# Editing a minibinder against a GNAT family acetyltransferase

The target was a GNAT family acetyltransferase from Synechococcales.

Target sequence: MSPASPRPEAAAPIRLIRHSPLALRLRRRLDALAALLDGHSFWAAGRSRTELGRMLSGSQVVVSAWRGQELVGFGRATSDGVFRAVLWDVVVAEAQQGMGLGRRIVEALVTSPPVAGAERIYLMTTTGQGFYERLGFTPVESQRLMLKLKSG

Starting binder: NEEEEIEEDDPFVNAQKDPAAFARDAKEVLEDLADEMKENPNPKDKGLSAYFRKEISQLGEVVDLLEKLIGGSPEYKKALAAYEKLKAQYEKRQ

Backbone model:
Amino acid sequence: MSPASPRPEAAAPIRLIRHSPLALRLRRRLDALAALLDGHSFWAAGRSRTELGRMLSGSQVVVSAWRGQELVGFGRATSDGVFRAVLWDVVVAEAQQGMGLGRRIVEALVTSPPVAGAERIYLMTTTGQGFYERLGFTPVESQRLMLKLKSG
Amino acid sequence: NEEEEIEEDDPFVNAQKDPAAFARDAKEVLEDLADEMKENPNPKDKGLSAYFRKEISQLGEVVDLLEKLIGGSPEYKKALAAYEKLKAQYEKRQ
């Protein structure tokens, strides 16, 4: 809330943008993306500008969420378009949490043509299980997540 | 159905709507990619080199489209110059 003035009308609306693979508009704001991920994601912190560019290039759909010129949300997916898609890096800035923005980002990802075409959509989450369950995801008990570390 | 609008960011549609603005955006991305390459000079990282080659190829398609739409304009000429510098930089990196 503004400390020195009457509360303005509702804050600027949040616009979601679904980006093609080039993502020129987001590529111009990799500093904002780094700041969002560093500040609001323990697993995605510390990614360099070049790593972010590679990450975007390797993602079949990318969603960004903006309040004015401020990047306040992000998500991406990888997909073969036919069988398997995975959602990655769904992040909402703390000030915008609890407003349904995470749901809007996930819905924009899952309805995108590359992801909607996949037979199954997976994700991994540490603290978001309830959130994703409300969106129709279920924990998978019949499969194990297997990890190989690059340098052991 | 109209309550949650998602804007689609399609470079080829964007270029047709406002090619001069899109050319300025493309120039900035080309220059950022040149900076990324400069910061990552090791040509033996084949995955990174493939990434740069892919990005240059895709941005080349954008520059070709801009030539068709606004060839001869200052915005196109600046984007083309940035693209040619980036290509030359990549070739030297090899």
């Amino acid at each position: 809330m503004s400390p020195a003035s009457p509360r303005p009308e509702a804050a600027a609306p949040i616009r979601l943008i679904r980006h093609s693979p080039l993502a020129l508009r987001l590529r111009r704001r990799l500093d904002a993306l780094a700041a969002l991920l560093d500040g609001h994601s323990f697993w995605a912190a510390g990614r360099s500008r070049t790593e972010l560019g590679r990450m975007l290039s390797g993602s079949q759909v990318v969603v960004s969420a903006w309040r004015g010129q401020e990047l306040v949300g992000f998500g991406r997916a990888t997909s073969d378009g036919v069988f398997r898609a995975v959602l990655w890096d769904v992040v909402v800035a703390e000030a915008q949490q609890g407003m349904g923005l995470g749901r809007r980002i996930v819905e924009a990802l899952v309805t995108s043509p590359p992801v909607a075409g996949a037979e199954r959509i997976y994700l991994m989450t540490t603290t978001g299980q309830g959130f994703y369950e409300r969106l129709g995801f279920t924990p998978v008990e019949s499969q194990r997540l297997m990890l190989k570390l690059k340098s052991g | 159905n109209e309550e949650e609008e998602i804007e689609e960011d399609d470079p080829f549609v964007n270029a047709q709507k406002d090619p001069a603005a899109f050319a300025r955006d493309a120039k900035e991305v080309l220059e950022d990619l040149a900076d990324e390459m400069k910061e990552n000079p090791n040509p033996k990282d084949k995955g990174l080199s493939a990434y740069f080659r892919k990005e240059i190829s895709q941005l080349g398609e954008v520059v070709d489209l801009l030539e068709k739409l606004i060839g001869g304009s200052p915005e196109y000429k600046k984007a083309l110059a940035a693209y040619e510098k980036l290509k030359a930089q990549y070739e030297k990196r090899q």

All structures were modelled, and the effects on binding were predicted from them rather than measured.

## The helical face and the paired strand

Round 1 put asparagine in place of the binder's Asp32, a second-helix residue that grazed target Arg27. The variant ranked higher and was carried forward. Asn32 only brushed target Arg27 and Arg28, but binder Glu28 now rested against the latter, so the benefit may have been indirect.

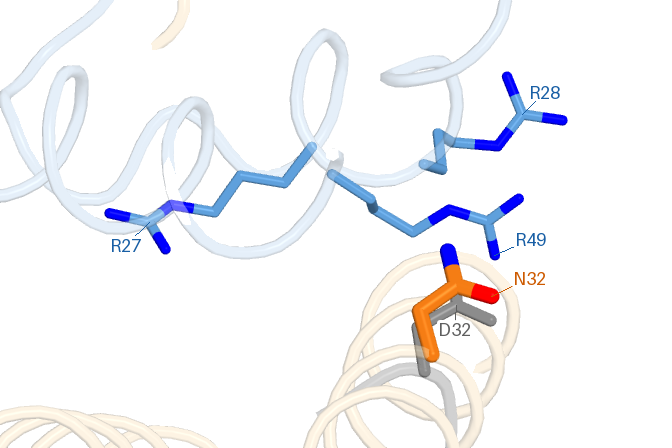
Asparagine (orange) in place of Asp32 (gray), with target Arg27, Arg28 and Arg49 (blue). Each close-up shows one of several predicted models, with close polar atoms joined by dashes; some don't hold up in repeat predictions, and the text doesn't count them.

Round 2 tried glutamine in place of Glu8, a strand residue salt-bridged to target Arg18. The ranking hardly moved, and the edit was dropped. Gln8 still lay against that arginine, suggesting the charge was dispensable.

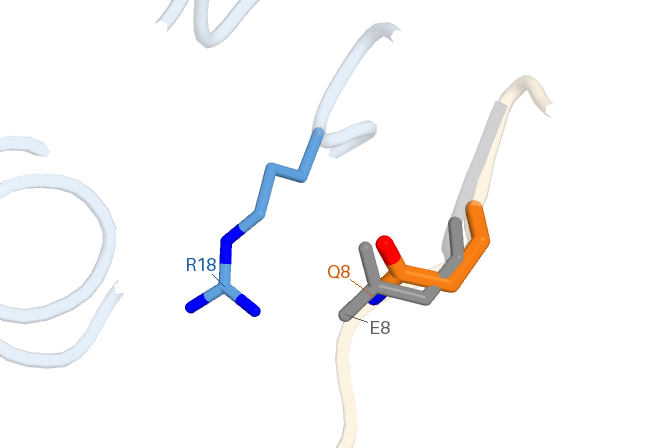
Glutamine in place of Glu8, with target Arg18.

Round 3 combined histidine in place of Pro11, which touched target Leu22, with aspartate in place of Val29, which sat against target Leu24, Arg27 and Arg28. The pair ranked far lower and was discarded. No reliable bound arrangement emerged. Burying a charge beside a leucine may have been costly, though either edit could have been responsible.

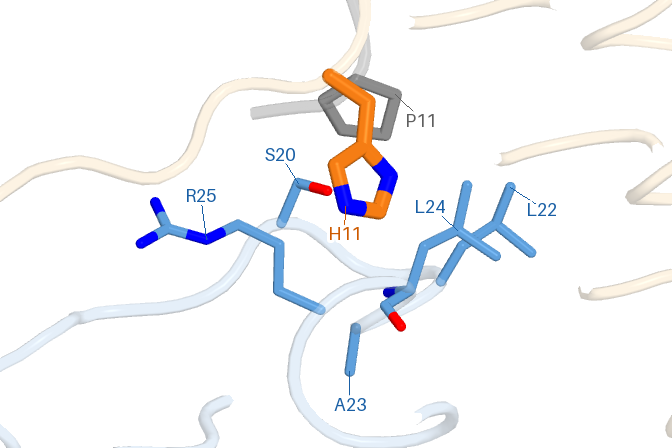
Histidine in place of Pro11, with target Ser20, Leu22 and Leu24.

Round 4 put glutamine in place of Asn32, which had brushed target Arg27 and Arg28, and methionine in place of Glu55, which had a salt bridge to target Arg27 and a hydrogen bond to target Ser57. Expected to enhance affinity, this became the best design so far. Gln32 hydrogen-bonded to the backbone of target Arg27, and Met55 lay against the same residue. Longer reach and nonpolar contact may both have helped.

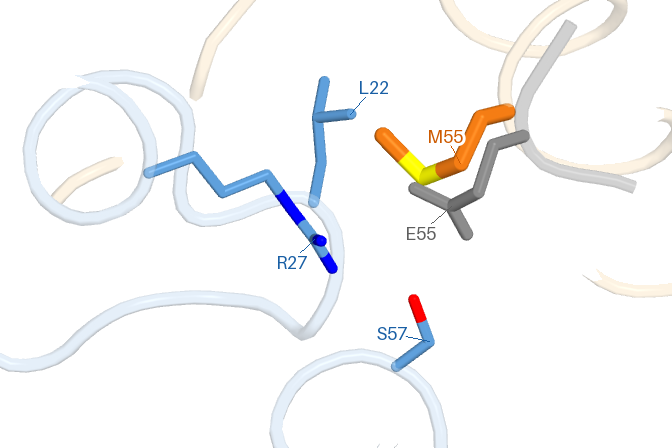
Methionine in place of Glu55, with target Leu22, Arg27 and Ser57.

## Around target Arg49, Thr50 and Arg54

Round 5 tested glutamine in place of both Glu39, salt-bridged to target Arg49, and Gly47, which skimmed target Arg54. Predicted affinity was about the same, and neither was kept. Gln39 lost the bridge while Gln47 hydrogen-bonded to target Arg54, possibly an even trade.

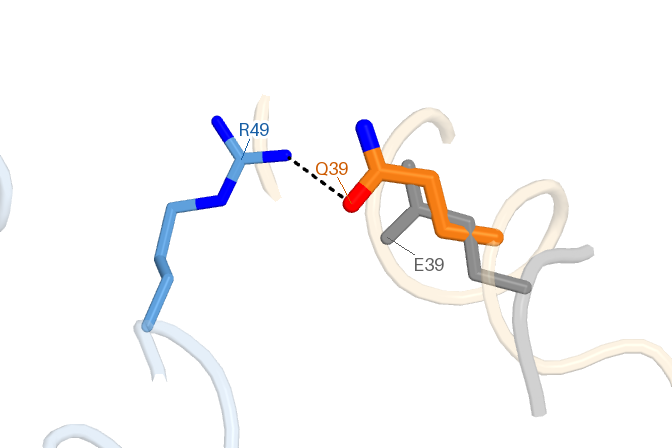
Glutamine in place of Glu39, with target Arg49.

Round 6 put valine in place of Glu7, which bridged to target Arg15 and Arg25, and arginine in place of Glu39, the partner of target Arg49. The variant ranked level and was set aside. Those salt bridges vanished, though Val7 kept the backbone hydrogen bonds to target Leu16 and Arg18. Neither acid appeared essential.

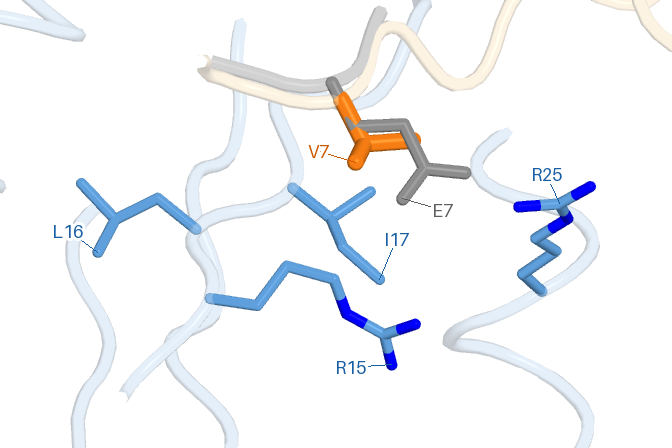
Valine in place of Glu7, with target Arg15, Ile17 and Arg25.

In round 7, glutamine went in place of Glu36, which bonded to target Arg49 and Thr50, and isoleucine in place of Leu59, which grazed target Leu24. With no real change in rank, neither was retained. Gln36 still touched target Thr50, and Ile59 settled against target Leu24, perhaps offsetting the lost polar bonds.

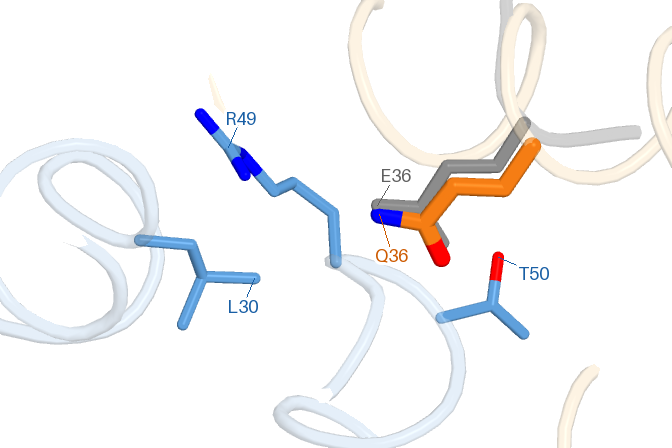
Glutamine in place of Glu36, with target Leu30, Arg49 and Thr50.

Round 8 paired leucine in place of Asn40, a loop residue just reaching target Thr50, with tryptophan in place of Met55, which lay against target Arg27. This was expected to reduce affinity sharply and was dropped. Leu40 had no stable partner. Trp55 still met the arginine, but binder Gln32 and Glu36 lost their hydrogen bonds to the target. The bulky ring may have displaced the helices, although it was not tested alone.

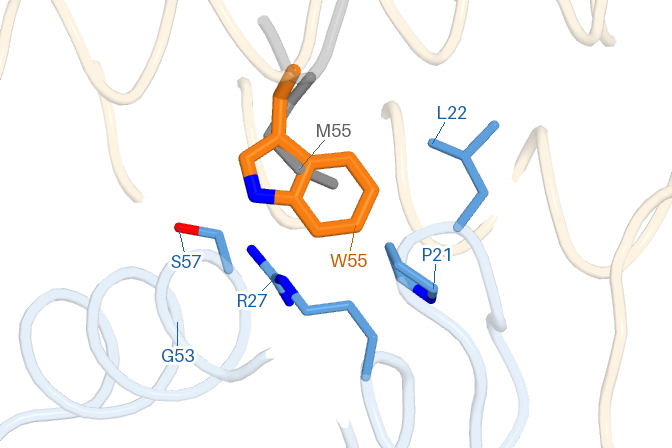
Tryptophan in place of Met55, with target Leu22, Arg27 and Ser57.

## The strand and the helix contacts

Round 9 put tyrosine in place of Asp9, which hydrogen-bonded to target His19, and histidine in place of Glu36, the partner of target Arg49 and Thr50. The design ranked lower and was not kept. Tyr9 held the backbone pairing and touched target Leu24 and Arg25, while His36 merely rested on target Arg49. Losing the side-chain bonds could have mattered, but other variants lost them harmlessly, so the cause was unclear.

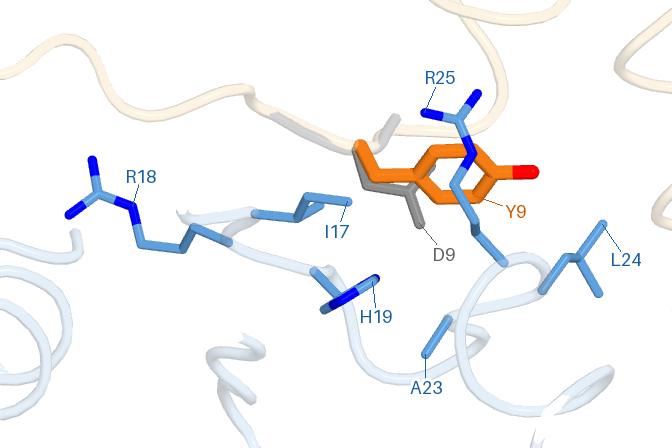
Tyrosine in place of Asp9, with target His19, Leu24 and Arg25.

Round 10 tried methionine in place of Glu7, salt-bridged to target Arg15 and Arg25, and glutamine in place of Tyr51. That third-helix tyrosine hydrogen-bonded to target Arg27 and covered target Gly53, Arg54 and Ser57. A much lower rank ruled the pair out. Met7 kept only backbone bonds, and Gln51 reached only the serine. Since valine had been tolerated at binder position 7, the likelier cause was losing a ring that spanned two target helices.

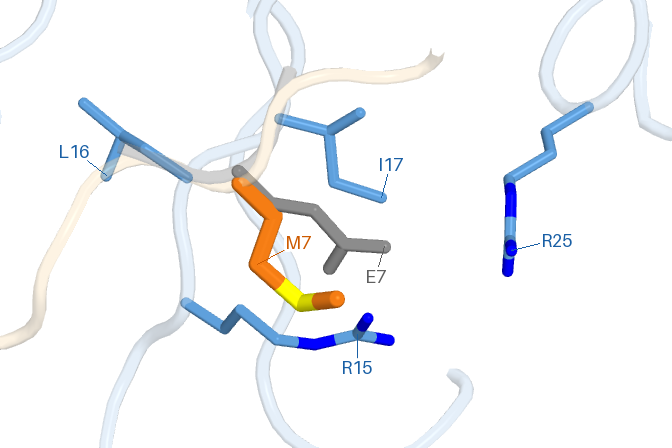
Methionine in place of Glu7, with target Arg15, Ile17 and Arg25.

## Target Leu22, Leu24, Arg28 and their surroundings

Round 11 put glutamine in place of Glu4 and lysine in place of Asp25, whose salt bridges went to target Arg104 and Arg28, respectively. Predicted affinity fell steeply, and both were discarded. The binder could not be placed with confidence. Lys25 plausibly repelled the arginine-rich target helix, though the other edit may have contributed.

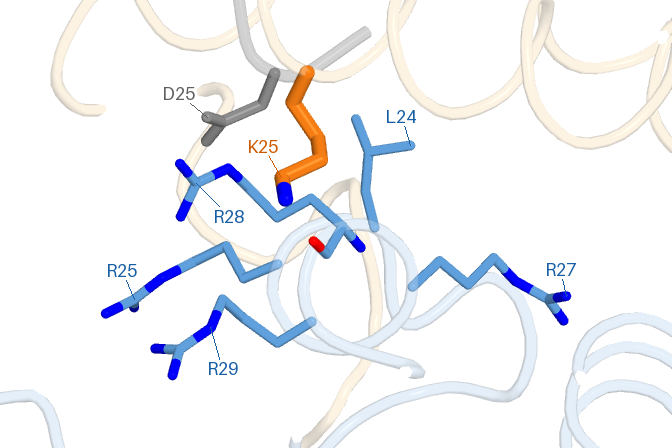
Lysine in place of Asp25, overlaid on the earlier design's pose, with target Leu24 and Arg28.

Round 12 used aspartate in place of binder Glu28, which lay against target Arg28 and formed a salt bridge with it. The two ranked alike, so glutamate stayed. Asp28 kept the bridge without the packing, suggesting that length mattered little here.

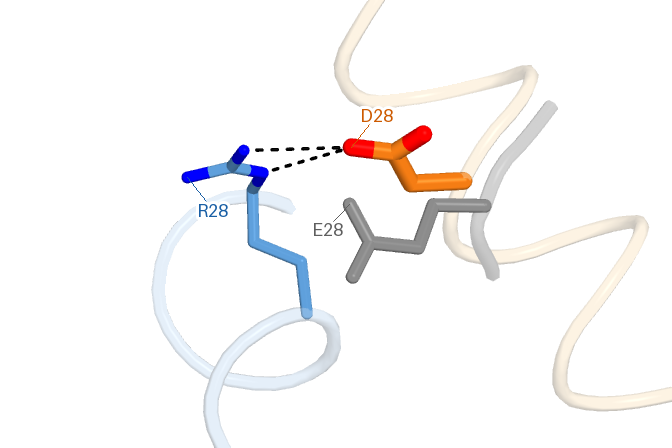
Aspartate in place of Glu28, with target Arg28.

Round 13 brought leucine in place of Pro11, which touched target Leu22, and aspartate in place of Leu48, which skimmed target Thr50 and Arg54. The rank held steady, and neither was adopted. Leu11 preserved its contact, while binder Asp48 and Asp45 both bridged to target Arg54. Exposed salt bridges often add little because water competes for the charges, which may have applied here.

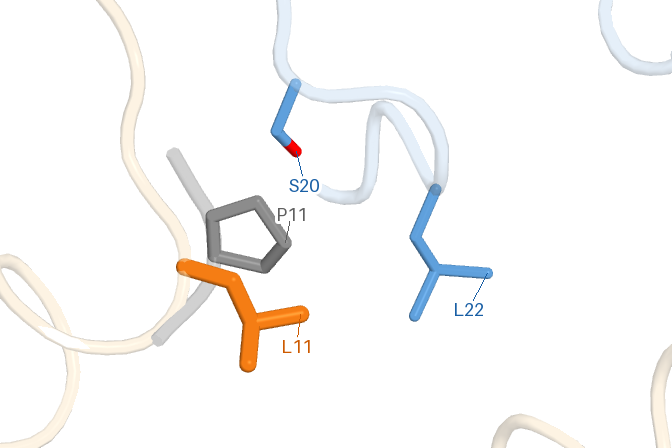
Leucine in place of Pro11, with target Ser20 and Leu22.

Round 14 put valine in place of Phe22, which rested on target Leu24, and glutamine in place of Glu36, bonded to target Arg49 and Thr50. Ranking higher, this became the best design so far. Val22 only grazed target Leu24, which binder Pro11 now reached, and Gln36 stayed against target Thr50. Binder Gln32 moved its hydrogen bond to the backbone of target Arg28. The smaller valine may have let its neighbours settle closer, but neither edit was tested alone.

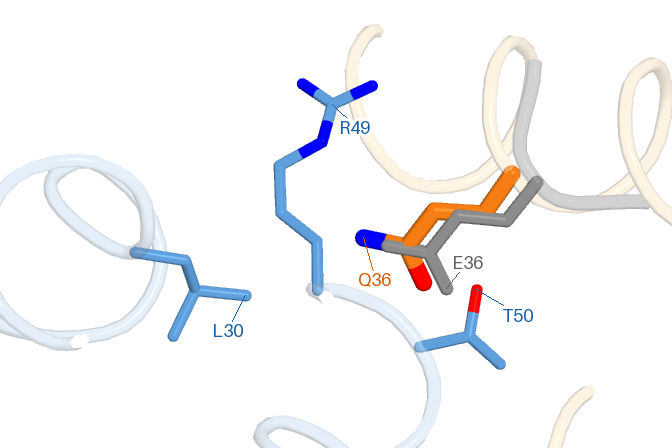
Glutamine in place of Glu36, with target Leu30, Arg49 and Thr50.

Round 15 combined glutamate in place of Val29, nestled among target Leu24, Arg27 and Arg28, with tryptophan in place of Gly47, at the edge of target Arg54. The variant ranked far lower and was rejected. It gave no dependable complex. An acid at binder position 29 was again a suspect, though the tryptophan's bulk could also have interfered.

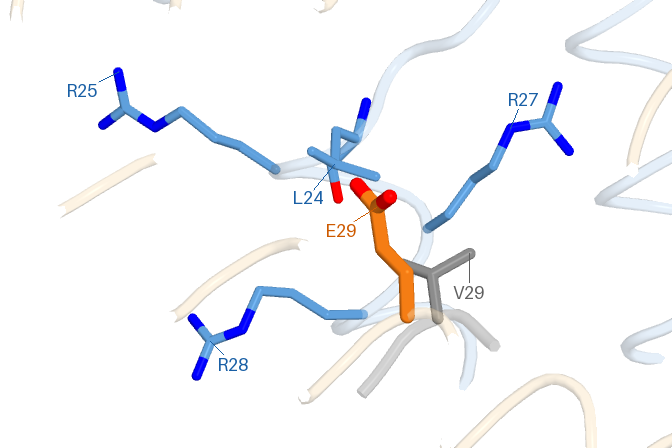
Glutamate in place of Val29, overlaid on the earlier design's pose, with target Leu24, Arg27 and Arg28.

Round 16 tested phenylalanine in place of Glu5, which brushed target Leu16, and aspartate in place of Glu7, which paired with the target strand and bridged to target Arg15 and Arg25. Little change in affinity was expected, and neither was kept. Phe5 found no lasting partner, and Asp7 only grazed target Arg18. The contacts did not explain why such losses were tolerated.

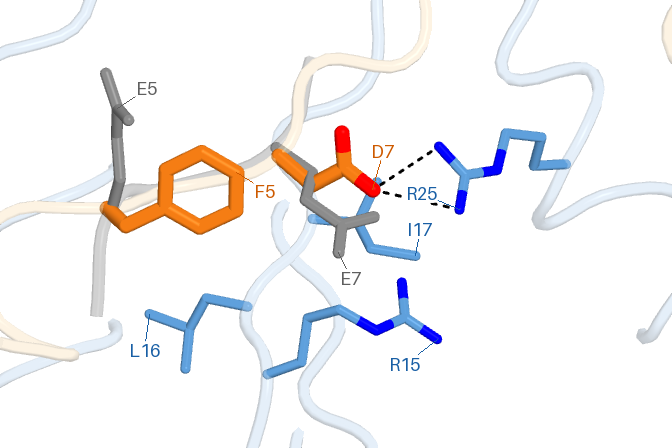
Phenylalanine in place of Glu5 and aspartate in place of Glu7, with target Arg15, Leu16 and Arg25.

Round 17 put glutamine in place of Val29, which touched target Leu24, Arg27 and Arg28. It ranked lower, so valine remained. Gln29 kept the first two contacts but lost target Arg28, as did binder Gln32. A compact nonpolar side chain probably fitted best between the leucine and the arginines' hydrocarbon stems, consistent with both acidic variants.

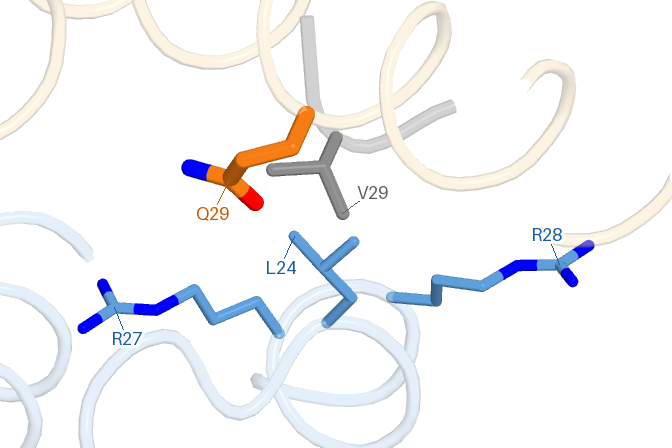
Glutamine in place of Val29, with target Leu24, Arg27 and Arg28.

## The whole interface

The best design overall came from round 14 and ranked far higher than the start. It carried valine in place of Phe22, glutamine in place of both Asp32 and Glu36, and methionine in place of Glu55.

Final binder: NEEEEIEEDDPFVNAQKDPAAVARDAKEVLEQLADQMKENPNPKDKGLSAYFRKMISQLGEVVDLLEKLIGGSPEYKKALAAYEKLKAQYEKRQ

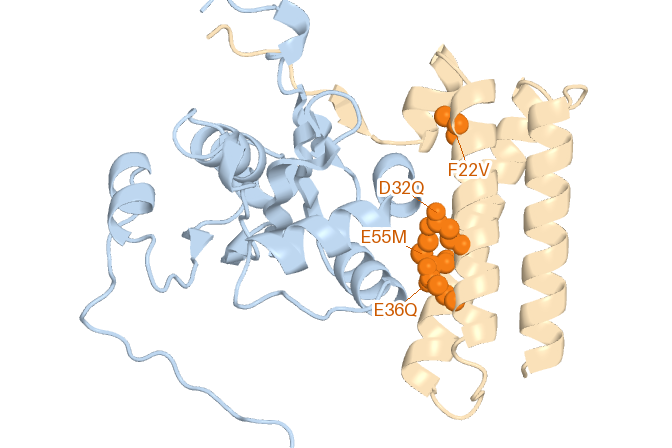
The final complex, with the target pale blue, the binder pale orange and the changed side chains as orange spheres.

The predictions favored a small nonpolar residue at binder position 29, against target Leu24, Arg27 and Arg28, and a neutral amide at binder position 32. Paired edits suggested, less firmly, keeping binder Asp25 opposite target Arg28, binder Tyr51 across the two target helices, and the binder's flexible Met55 on target Arg27. The binder's strand at positions 7 to 9 paired with the target backbone, with Asp9 worth keeping provisionally.

Although the site was rich in arginine, the salt bridges from binder positions 7, 8, 36 and 39 appeared expendable. The predictions argued against polar or acidic residues at binder position 29 and, more tentatively, against a positive charge at 25, a bulky ring at 55 or loss of the ring at 51.